The target is a CYTH domain-containing protein from Actinomycetes, a member of a family best known for enzymes that act on triphosphate compounds. The starting design is a 70-residue minibinder built mainly from three helices.

Target sequence: MRAPIQLISHVGVRFQTPTGEHTIQFGDTAQQVQAVLGQPERGSTDTTLYFDGARIQVHVGPGGVEFMEFATNPKKDGVDVEWEGRNLSHMNAIECAELLKTLNRGARINEAEAPSSYVFENLGLTVWQRYALENAIDDVGEAENGGDKDELEYLKEEVEMAECFDSVGVGSQEYMKGYFS
Starting design: MRFLAFLLDDLDPDSPAGRAAFFLRDLIREELEERGELDYKGRRRVFRRFDEVFPQPYDLIARRVLRAFR

Predicted complex (target, then binder):
Amino acid sequence: MRAPIQLISHVGVRFQTPTGEHTIQFGDTAQQVQAVLGQPERGSTDTTLYFDGARIQVHVGPGGVEFMEFATNPKKDGVDVEWEGRNLSHMNAIECAELLKTLNRGARINEAEAPSSYVFENLGLTVWQRYALENAIDDVGEAENGGDKDELEYLKEEVEMAECFDSVGVGSQEYMKGYFS
Amino acid sequence: MRFLAFLLDDLDPDSPAGRAAFFLRDLIREELEERGELDYKGRRRVFRRFDEVFPQPYDLIARRVLRAFR
């Protein structure tokens, strides 16, 4: 089983590889990323590198790596990410959002797409799910009152799939400022 | 529709990521044409159809496509 990928606010990420523990830092070149993660997958571009069945996405700007995003949902064969000793991949999405809001200590949060997406400037983190757990729970409640049993069964499955965020991202201080302009 | 579709031009349409991205783009366009907006229920409808075609979750690609419509 793969060890969790460690997210380090404003610095980068730490990976376990067959040759040991390696770090990718913001500012690293695409070649430095490839030395850690290997050949990018088909569909990668000069600025966007995909790895691990598109579960890892690395954004390379003019100054090097600026943002990394991970597909993290355990129900969707996502990767485990850890931040400050916490496995964010397995955390309930509502609890995760509330924790990160607290730890951001009143610094800017981009909530334009809440509850589906949050950007925490001070933490250098993003979390996202394509269908928010809050909405999934509400939709099951509505469907229970409406009597469409096929739709209810579908929506119950969506609640299970929405328990955890679908992605977690980490960015440099400079990259994160772009979410607030 | 916003002119953010060019953000997908880097993607190879014959790659797995490109096929997923362009299929999802087309689903979003259909939803926007039919309902005039893409709210959370619209996203649920779109992704229900998307998942029928792409059995592996392409959530990072999906997020990139959604950003292109902002």

The binder's second helix lies against target helices rich in acidic residues. There the binder's Arg44 pairs with the target's Asp139, its Lys41 with Glu142 and its Arg48 with Glu151, while its Tyr40 and Phe47 add aromatic surface. The third helix covers a strand region of the target, where the binder's Leu60 sits among Arg55, Ile56, Gln57, Glu69, Phe70 and Ala71. Loops at the binder's edges make smaller contacts. All the structures and binding outcomes described here were computed; none was measured in a laboratory.

The first candidate carried three mutations: Asp10→Leu, Tyr40→His and Arg67→Lys. It was predicted to bind about as well as the template, which stayed unchanged. Tyr40 had lain against the target's Tyr131, Asn135 and Asp139, with a hydrogen bond to Asp139. His40 kept that bond and the Asn135 contact but lost Tyr131. Leu10 had only a faint contact with the target's Thr45, and Lys67 only a faint one with Tyr179. Histidine, also aromatic and able to hydrogen bond, may have been a close enough stand-in for tyrosine.

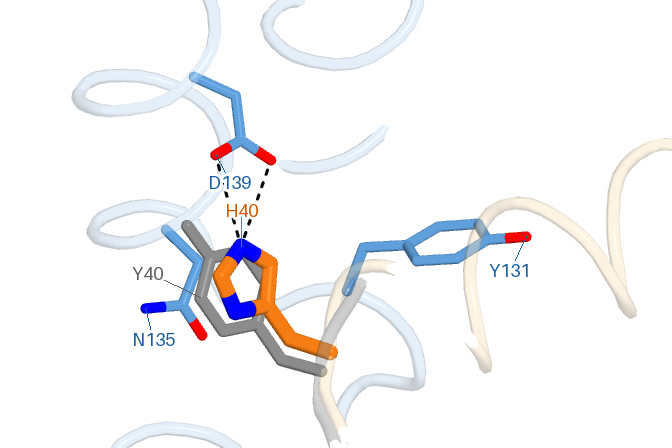
Tyr40→His, with the old side chain in gray, the new one in orange, and the target's Tyr131, Asn135 and Asp139 in blue. Each close-up shows one of several predicted models, with close polar atoms joined by dashes; the discussion ignores those that don't recur across predictions.

Another candidate combined Tyr40→Asn, Arg48→Met and Leu60→Val. By the model, it was far less likely to bind, and the template was kept. The prediction no longer settled on a reliable placement, so there were no new contacts to read. In the template, the binder's Arg48 formed a salt bridge with the target's Glu151 and lay against Tyr154. Methionine has no charge to offer Glu151, which may have contributed, but the three mutations could not be told apart.

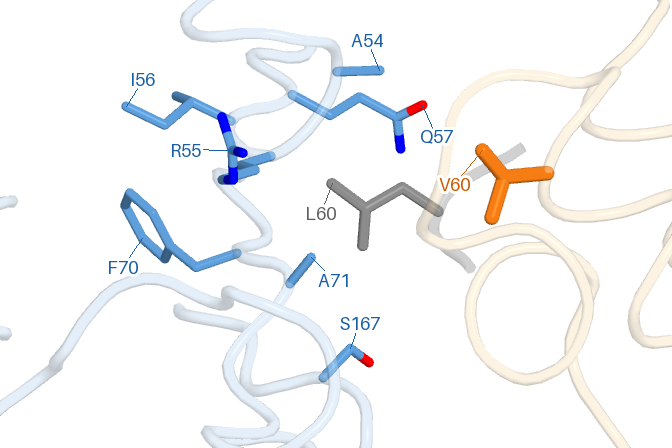
Leu60→Val laid onto the earlier design's pose, near the target's Arg55, Ile56, Gln57, Phe70 and Ala71.

Phe47→Ile, Asp59→Ala and Arg63→His came together in the following candidate. It too was predicted to bind far worse, and none of the three was carried forward. Ile47 still touched the target's Arg130. Ala59 gave up salt bridges to the target's Lys76 and Arg130, but also removed a negative charge from beside Asp166. His63 replaced a salt bridge to the target's Glu69 with a hydrogen bond and stayed against Trp128. Elsewhere, the binder's Lys41 lost its salt bridge to Glu142. Any of these losses might have mattered, and this candidate alone could not say which.

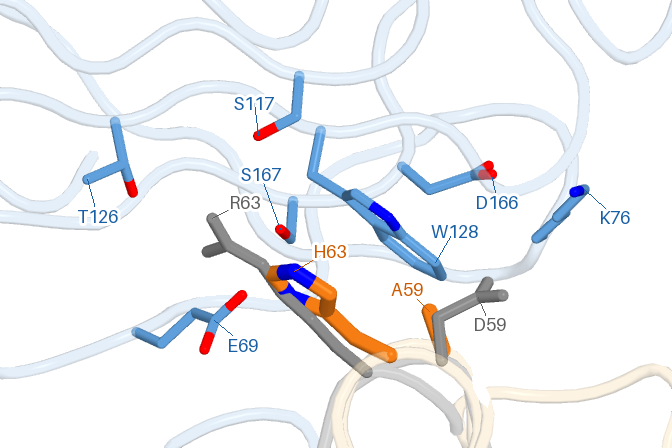
Asp59→Ala and Arg63→His, near the target's Glu69, Lys76, Trp128 and Asp166.

Phe47→Pro was tried by itself. The model rated this candidate far less likely to bind, so phenylalanine stayed. In the template, Phe47 rested on the target's Arg130 from the middle of the binder's second helix; with proline, no dependable pose emerged. Proline commonly disrupts helices, so the likely damage was to the helix that presents most of the charged contacts, beyond the loss of one aromatic ring.

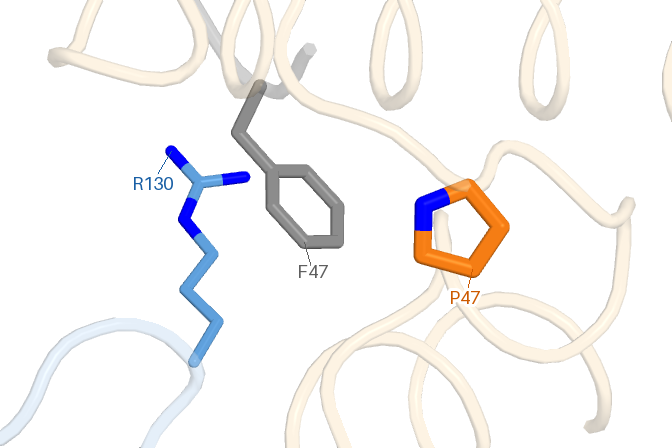
Phe47→Pro laid onto the earlier design's pose, beside the target's Arg130.

Next came Asp51→Glu, Arg67→Ile and Arg70→Asn in one candidate. Its predicted binding was about level with the template's, which remained in place. Glu51 kept the salt bridge to the target's Arg130, though it also came near the like-charged Glu158. Ile67 had no steady contact, just as Arg67 had none, and Asn70 gave up a salt bridge to the target's Glu113. Keeping the negative charge at position 51 probably helped to hold things level.

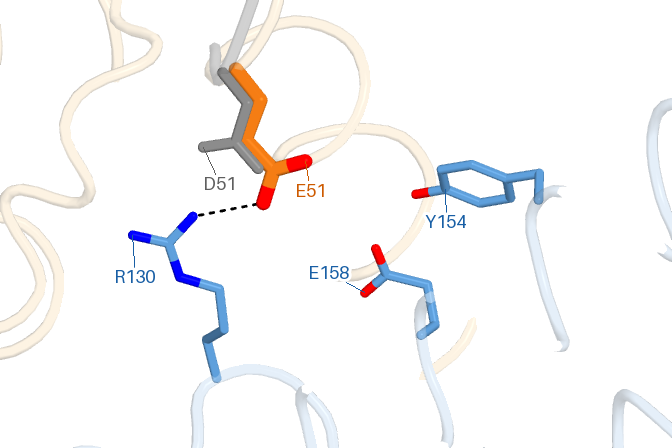
Asp51→Glu, with the target's Arg130, Tyr154 and Glu158.

Leu60→Thr changed one residue in the third helix. The outcome was no real change in predicted binding, and leucine was retained. Thr60 lost contact with the target's Arg55 and Ile56 but stayed against Gln57, Glu69, Phe70 and Ala71, and it hydrogen bonded to the backbone of Ala54. That new polar contact may have offset the smaller greasy surface. Since valine is close to threonine in size, Leu60→Val now looked a less likely main cause of the earlier three-mutation failure.

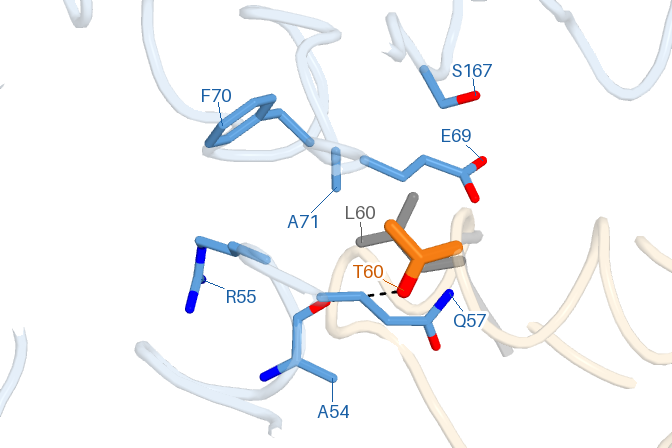
Leu60→Thr, among the target's Ala54, Gln57, Glu69, Phe70 and Ala71.

Arg48→His was another single mutation. It was predicted to bind far worse, and arginine stayed in the template. The model gave no trustworthy placement, so what can be described is what arginine had been doing: forming a salt bridge with the target's Glu151 while lying against Tyr154. Histidine is shorter and usually uncharged at neutral pH, so it is a poor replacement for that pairing.

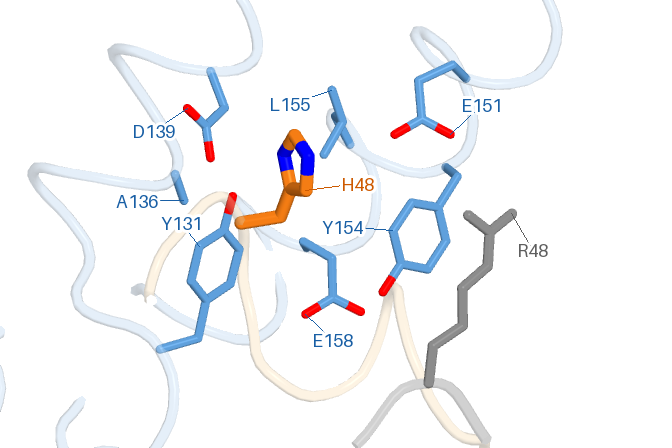
Arg48→His laid onto the earlier design's pose, near the target's Glu151, Tyr154 and Leu155.

With Arg44→Trp, the change fell one helical turn earlier. Here again the candidate was far less likely to bind, by the model, and the template was unchanged. Arg44 had paired with the target's Asp139, hydrogen bonded to Tyr131 and lain against Tyr131 and Leu155. The pose with tryptophan was not reliable. Tryptophan can cover aromatic neighbors, but it cannot supply the positive charge that faced Asp139, which probably counted against it.

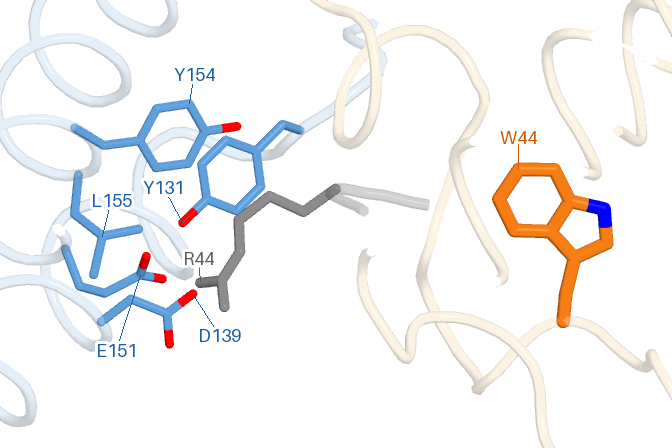
Arg44→Trp laid onto the earlier design's pose, beside the target's Tyr131, Asp139, Tyr154 and Leu155.

Asp10→Glu tested a loop at the edge of the interface. Predicted binding was essentially the same, so aspartate was kept. Both side chains rested on the target's Thr45, and the binder's Arg64 picked up contacts with Thr48. Glutamate preserves the charge and adds only a little length, which fits so small an effect.

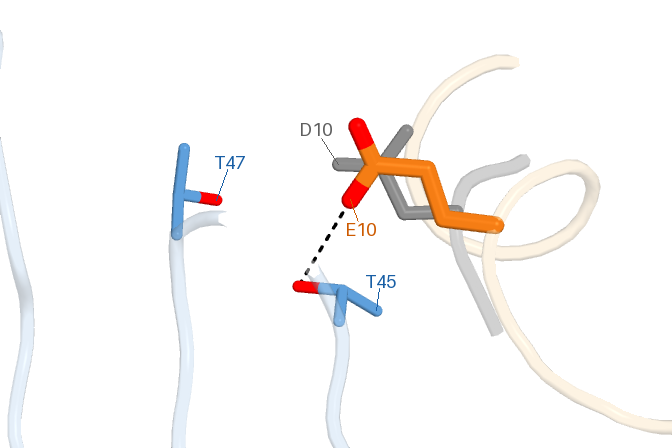
Asp10→Glu, near the target's Thr45 and Thr47.

Ser15→Asn altered another loop residue. This candidate was neither more nor less likely to bind, by the model, and serine remained. Ser15 had rested against the target's Arg42; Asn15 instead hydrogen bonded to that residue's backbone. One small polar residue had replaced another, and the exchange seems to have been roughly even.

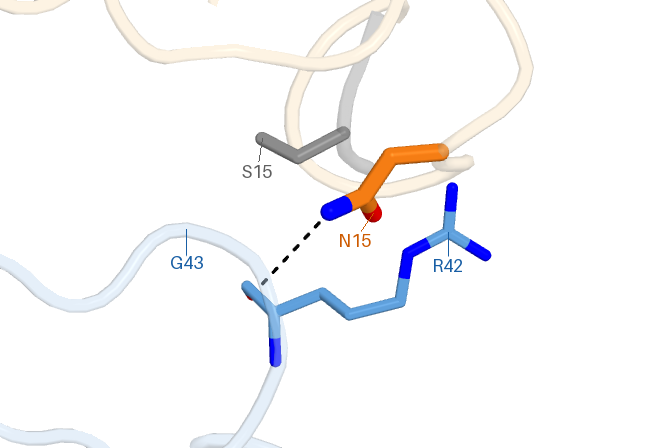
Ser15→Asn, beside the target's Arg42 and Gly43.

Met1→Ser, Leu4→Pro and Asp59→Ala were then combined. The candidate was predicted to bind better, and all three mutations entered the template. Ser1 made no steady contact, and Pro4 only grazed the target's His59. Ala59 lost the salt bridges to Lys76 and Arg130 and kept only light contact with Ala71, Trp128 and Asp166. The binder's Phe3 gained contact with Tyr179. Relief from the repulsion between Asp59 and the target's Asp166 is one possible reason, but the improvement belongs to the set.

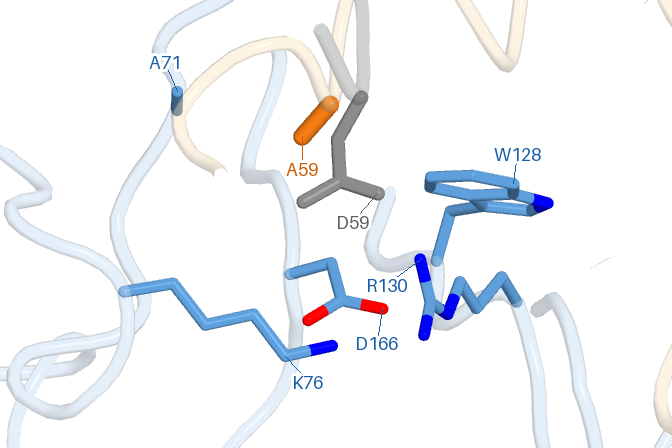
Asp59→Ala, near the target's Lys76, Trp128, Arg130 and Asp166.

Arg63→His returned, this time alone on the updated template. It was predicted to bind better again, and His63 was carried forward. The salt bridge to the target's Glu69 became a hydrogen bond, while contact with Trp128 remained. An aromatic ring may suit the space beside that tryptophan, though the contacts do not fully explain the gain. With Ala59 and His63 now together in a favored design, suspicion for the earlier failure shifted toward Phe47→Ile.

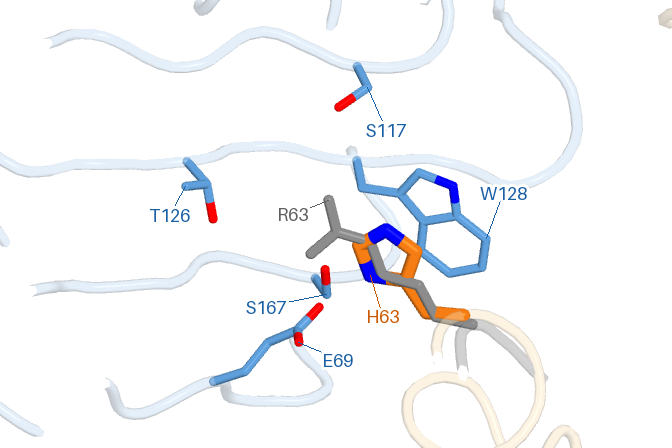
Arg63→His, with the target's Glu69 and Trp128.

Arg2→Ala, Tyr40→Arg and Ala62→Phe formed the next candidate. Its predicted binding was far worse, and the template stayed as it was. Arg40 gained a salt bridge to the target's Asp139 and kept contact with Tyr131 and Asn135, while Phe62 reached Arg130. Yet the binder's Phe3 lost Tyr175, and Lys41 lost its salt bridge to Glu142. Placing another positive charge beside Lys41 may have disturbed that pairing, but the mutations were not separated.

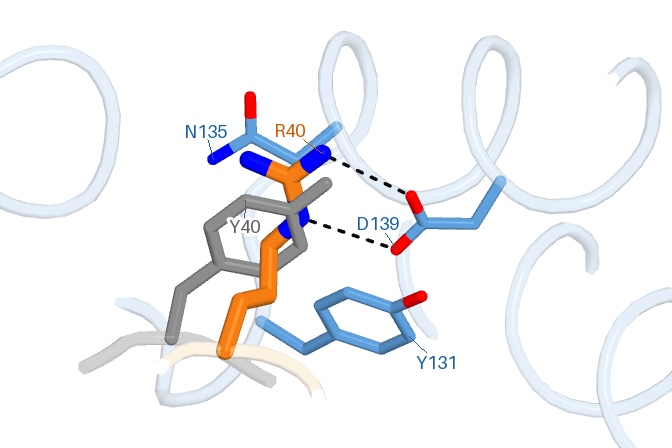
Tyr40→Arg, beside the target's Tyr131, Asn135 and Asp139.

Phe3→Met, Asp51→Trp and Pro57→Ile were also tried as a group. By the model, this candidate was far less likely to bind, and none of its mutations was kept. Met3 lost the contacts Phe3 had made with the target's Tyr175 and Tyr179. Trp51 still touched Arg130 but could not form a salt bridge with it, and Ile57 moved from Lys76 to Arg55. Losing the negative charge opposite Arg130 is a plausible factor, not an isolated one.

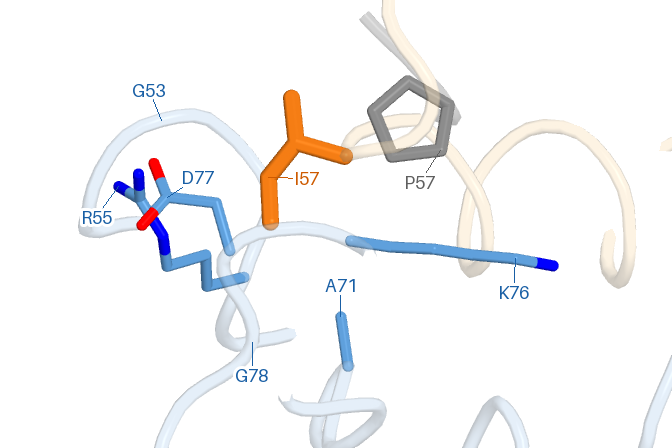
Pro57→Ile, near the target's Arg55 and Lys76.

Ala17→Ile placed a larger greasy side chain on the first helix. Predicted binding came out about even, so alanine stayed. Ala17 had no steady contact, whereas Ile17 reached the target's Tyr50 and Ala54. Extra contact at this edge apparently added little.

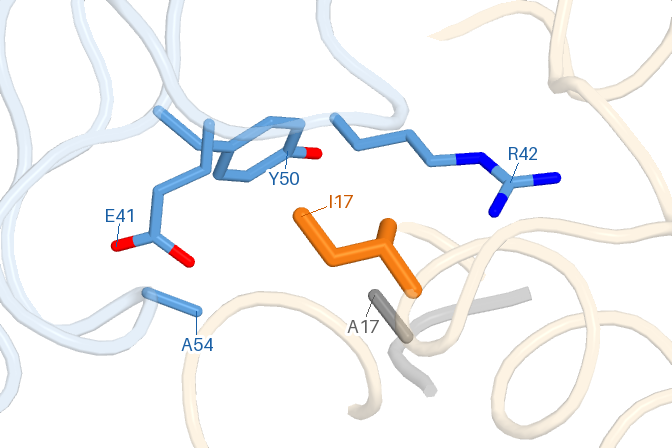
Ala17→Ile, near the target's Tyr50 and Ala54.

The overall best was therefore the template carrying Met1→Ser, Leu4→Pro, Asp59→Ala and Arg63→His, predicted to bind better than the starting design.

Final design: SRFPAFLLDDLDPDSPAGRAAFFLRDLIREELEERGELDYKGRRRVFRRFDEVFPQPYALIAHRVLRAFR

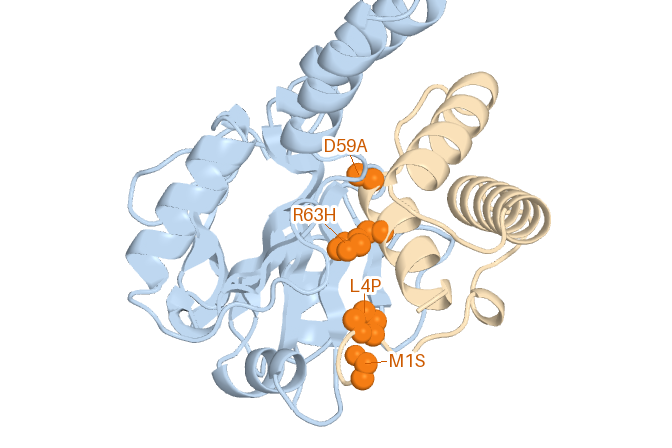
The whole final complex, with the target in pale blue, the binder in pale orange, and the side chains that differ from the start as orange spheres.

The predictions favor a binder whose second helix stays intact and brings positive charge to the target's acidic helices. The clearest cases are Arg44, facing Asp139, and Arg48, facing Glu151: a single swap at either, to tryptophan or histidine respectively, was predicted to be severely harmful. Phe47 is best left aromatic. Proline there was heavily disfavored, and isoleucine is suspect, though it was tested only in company. At position 40, tyrosine is the safe choice; histidine was tolerated within a group, while asparagine and arginine appeared only in groups that fared badly. Position 51 seems to want a negative charge for the target's Arg130, again judging from combined mutations.

On the third helix, position 60 accepted either leucine or threonine against the strands. Histidine was favored over arginine at position 63, near Glu69 and Trp128. Alanine at position 59 belonged to a favored set, which hints that a negative charge near the target's Asp166 is dispensable. At the edges, positions 10, 15 and 17 tolerated modest changes with little predicted effect. What to avoid, then, is proline within the second helix and the loss of its arginines' charge; extra contacts elsewhere are not a dependable substitute.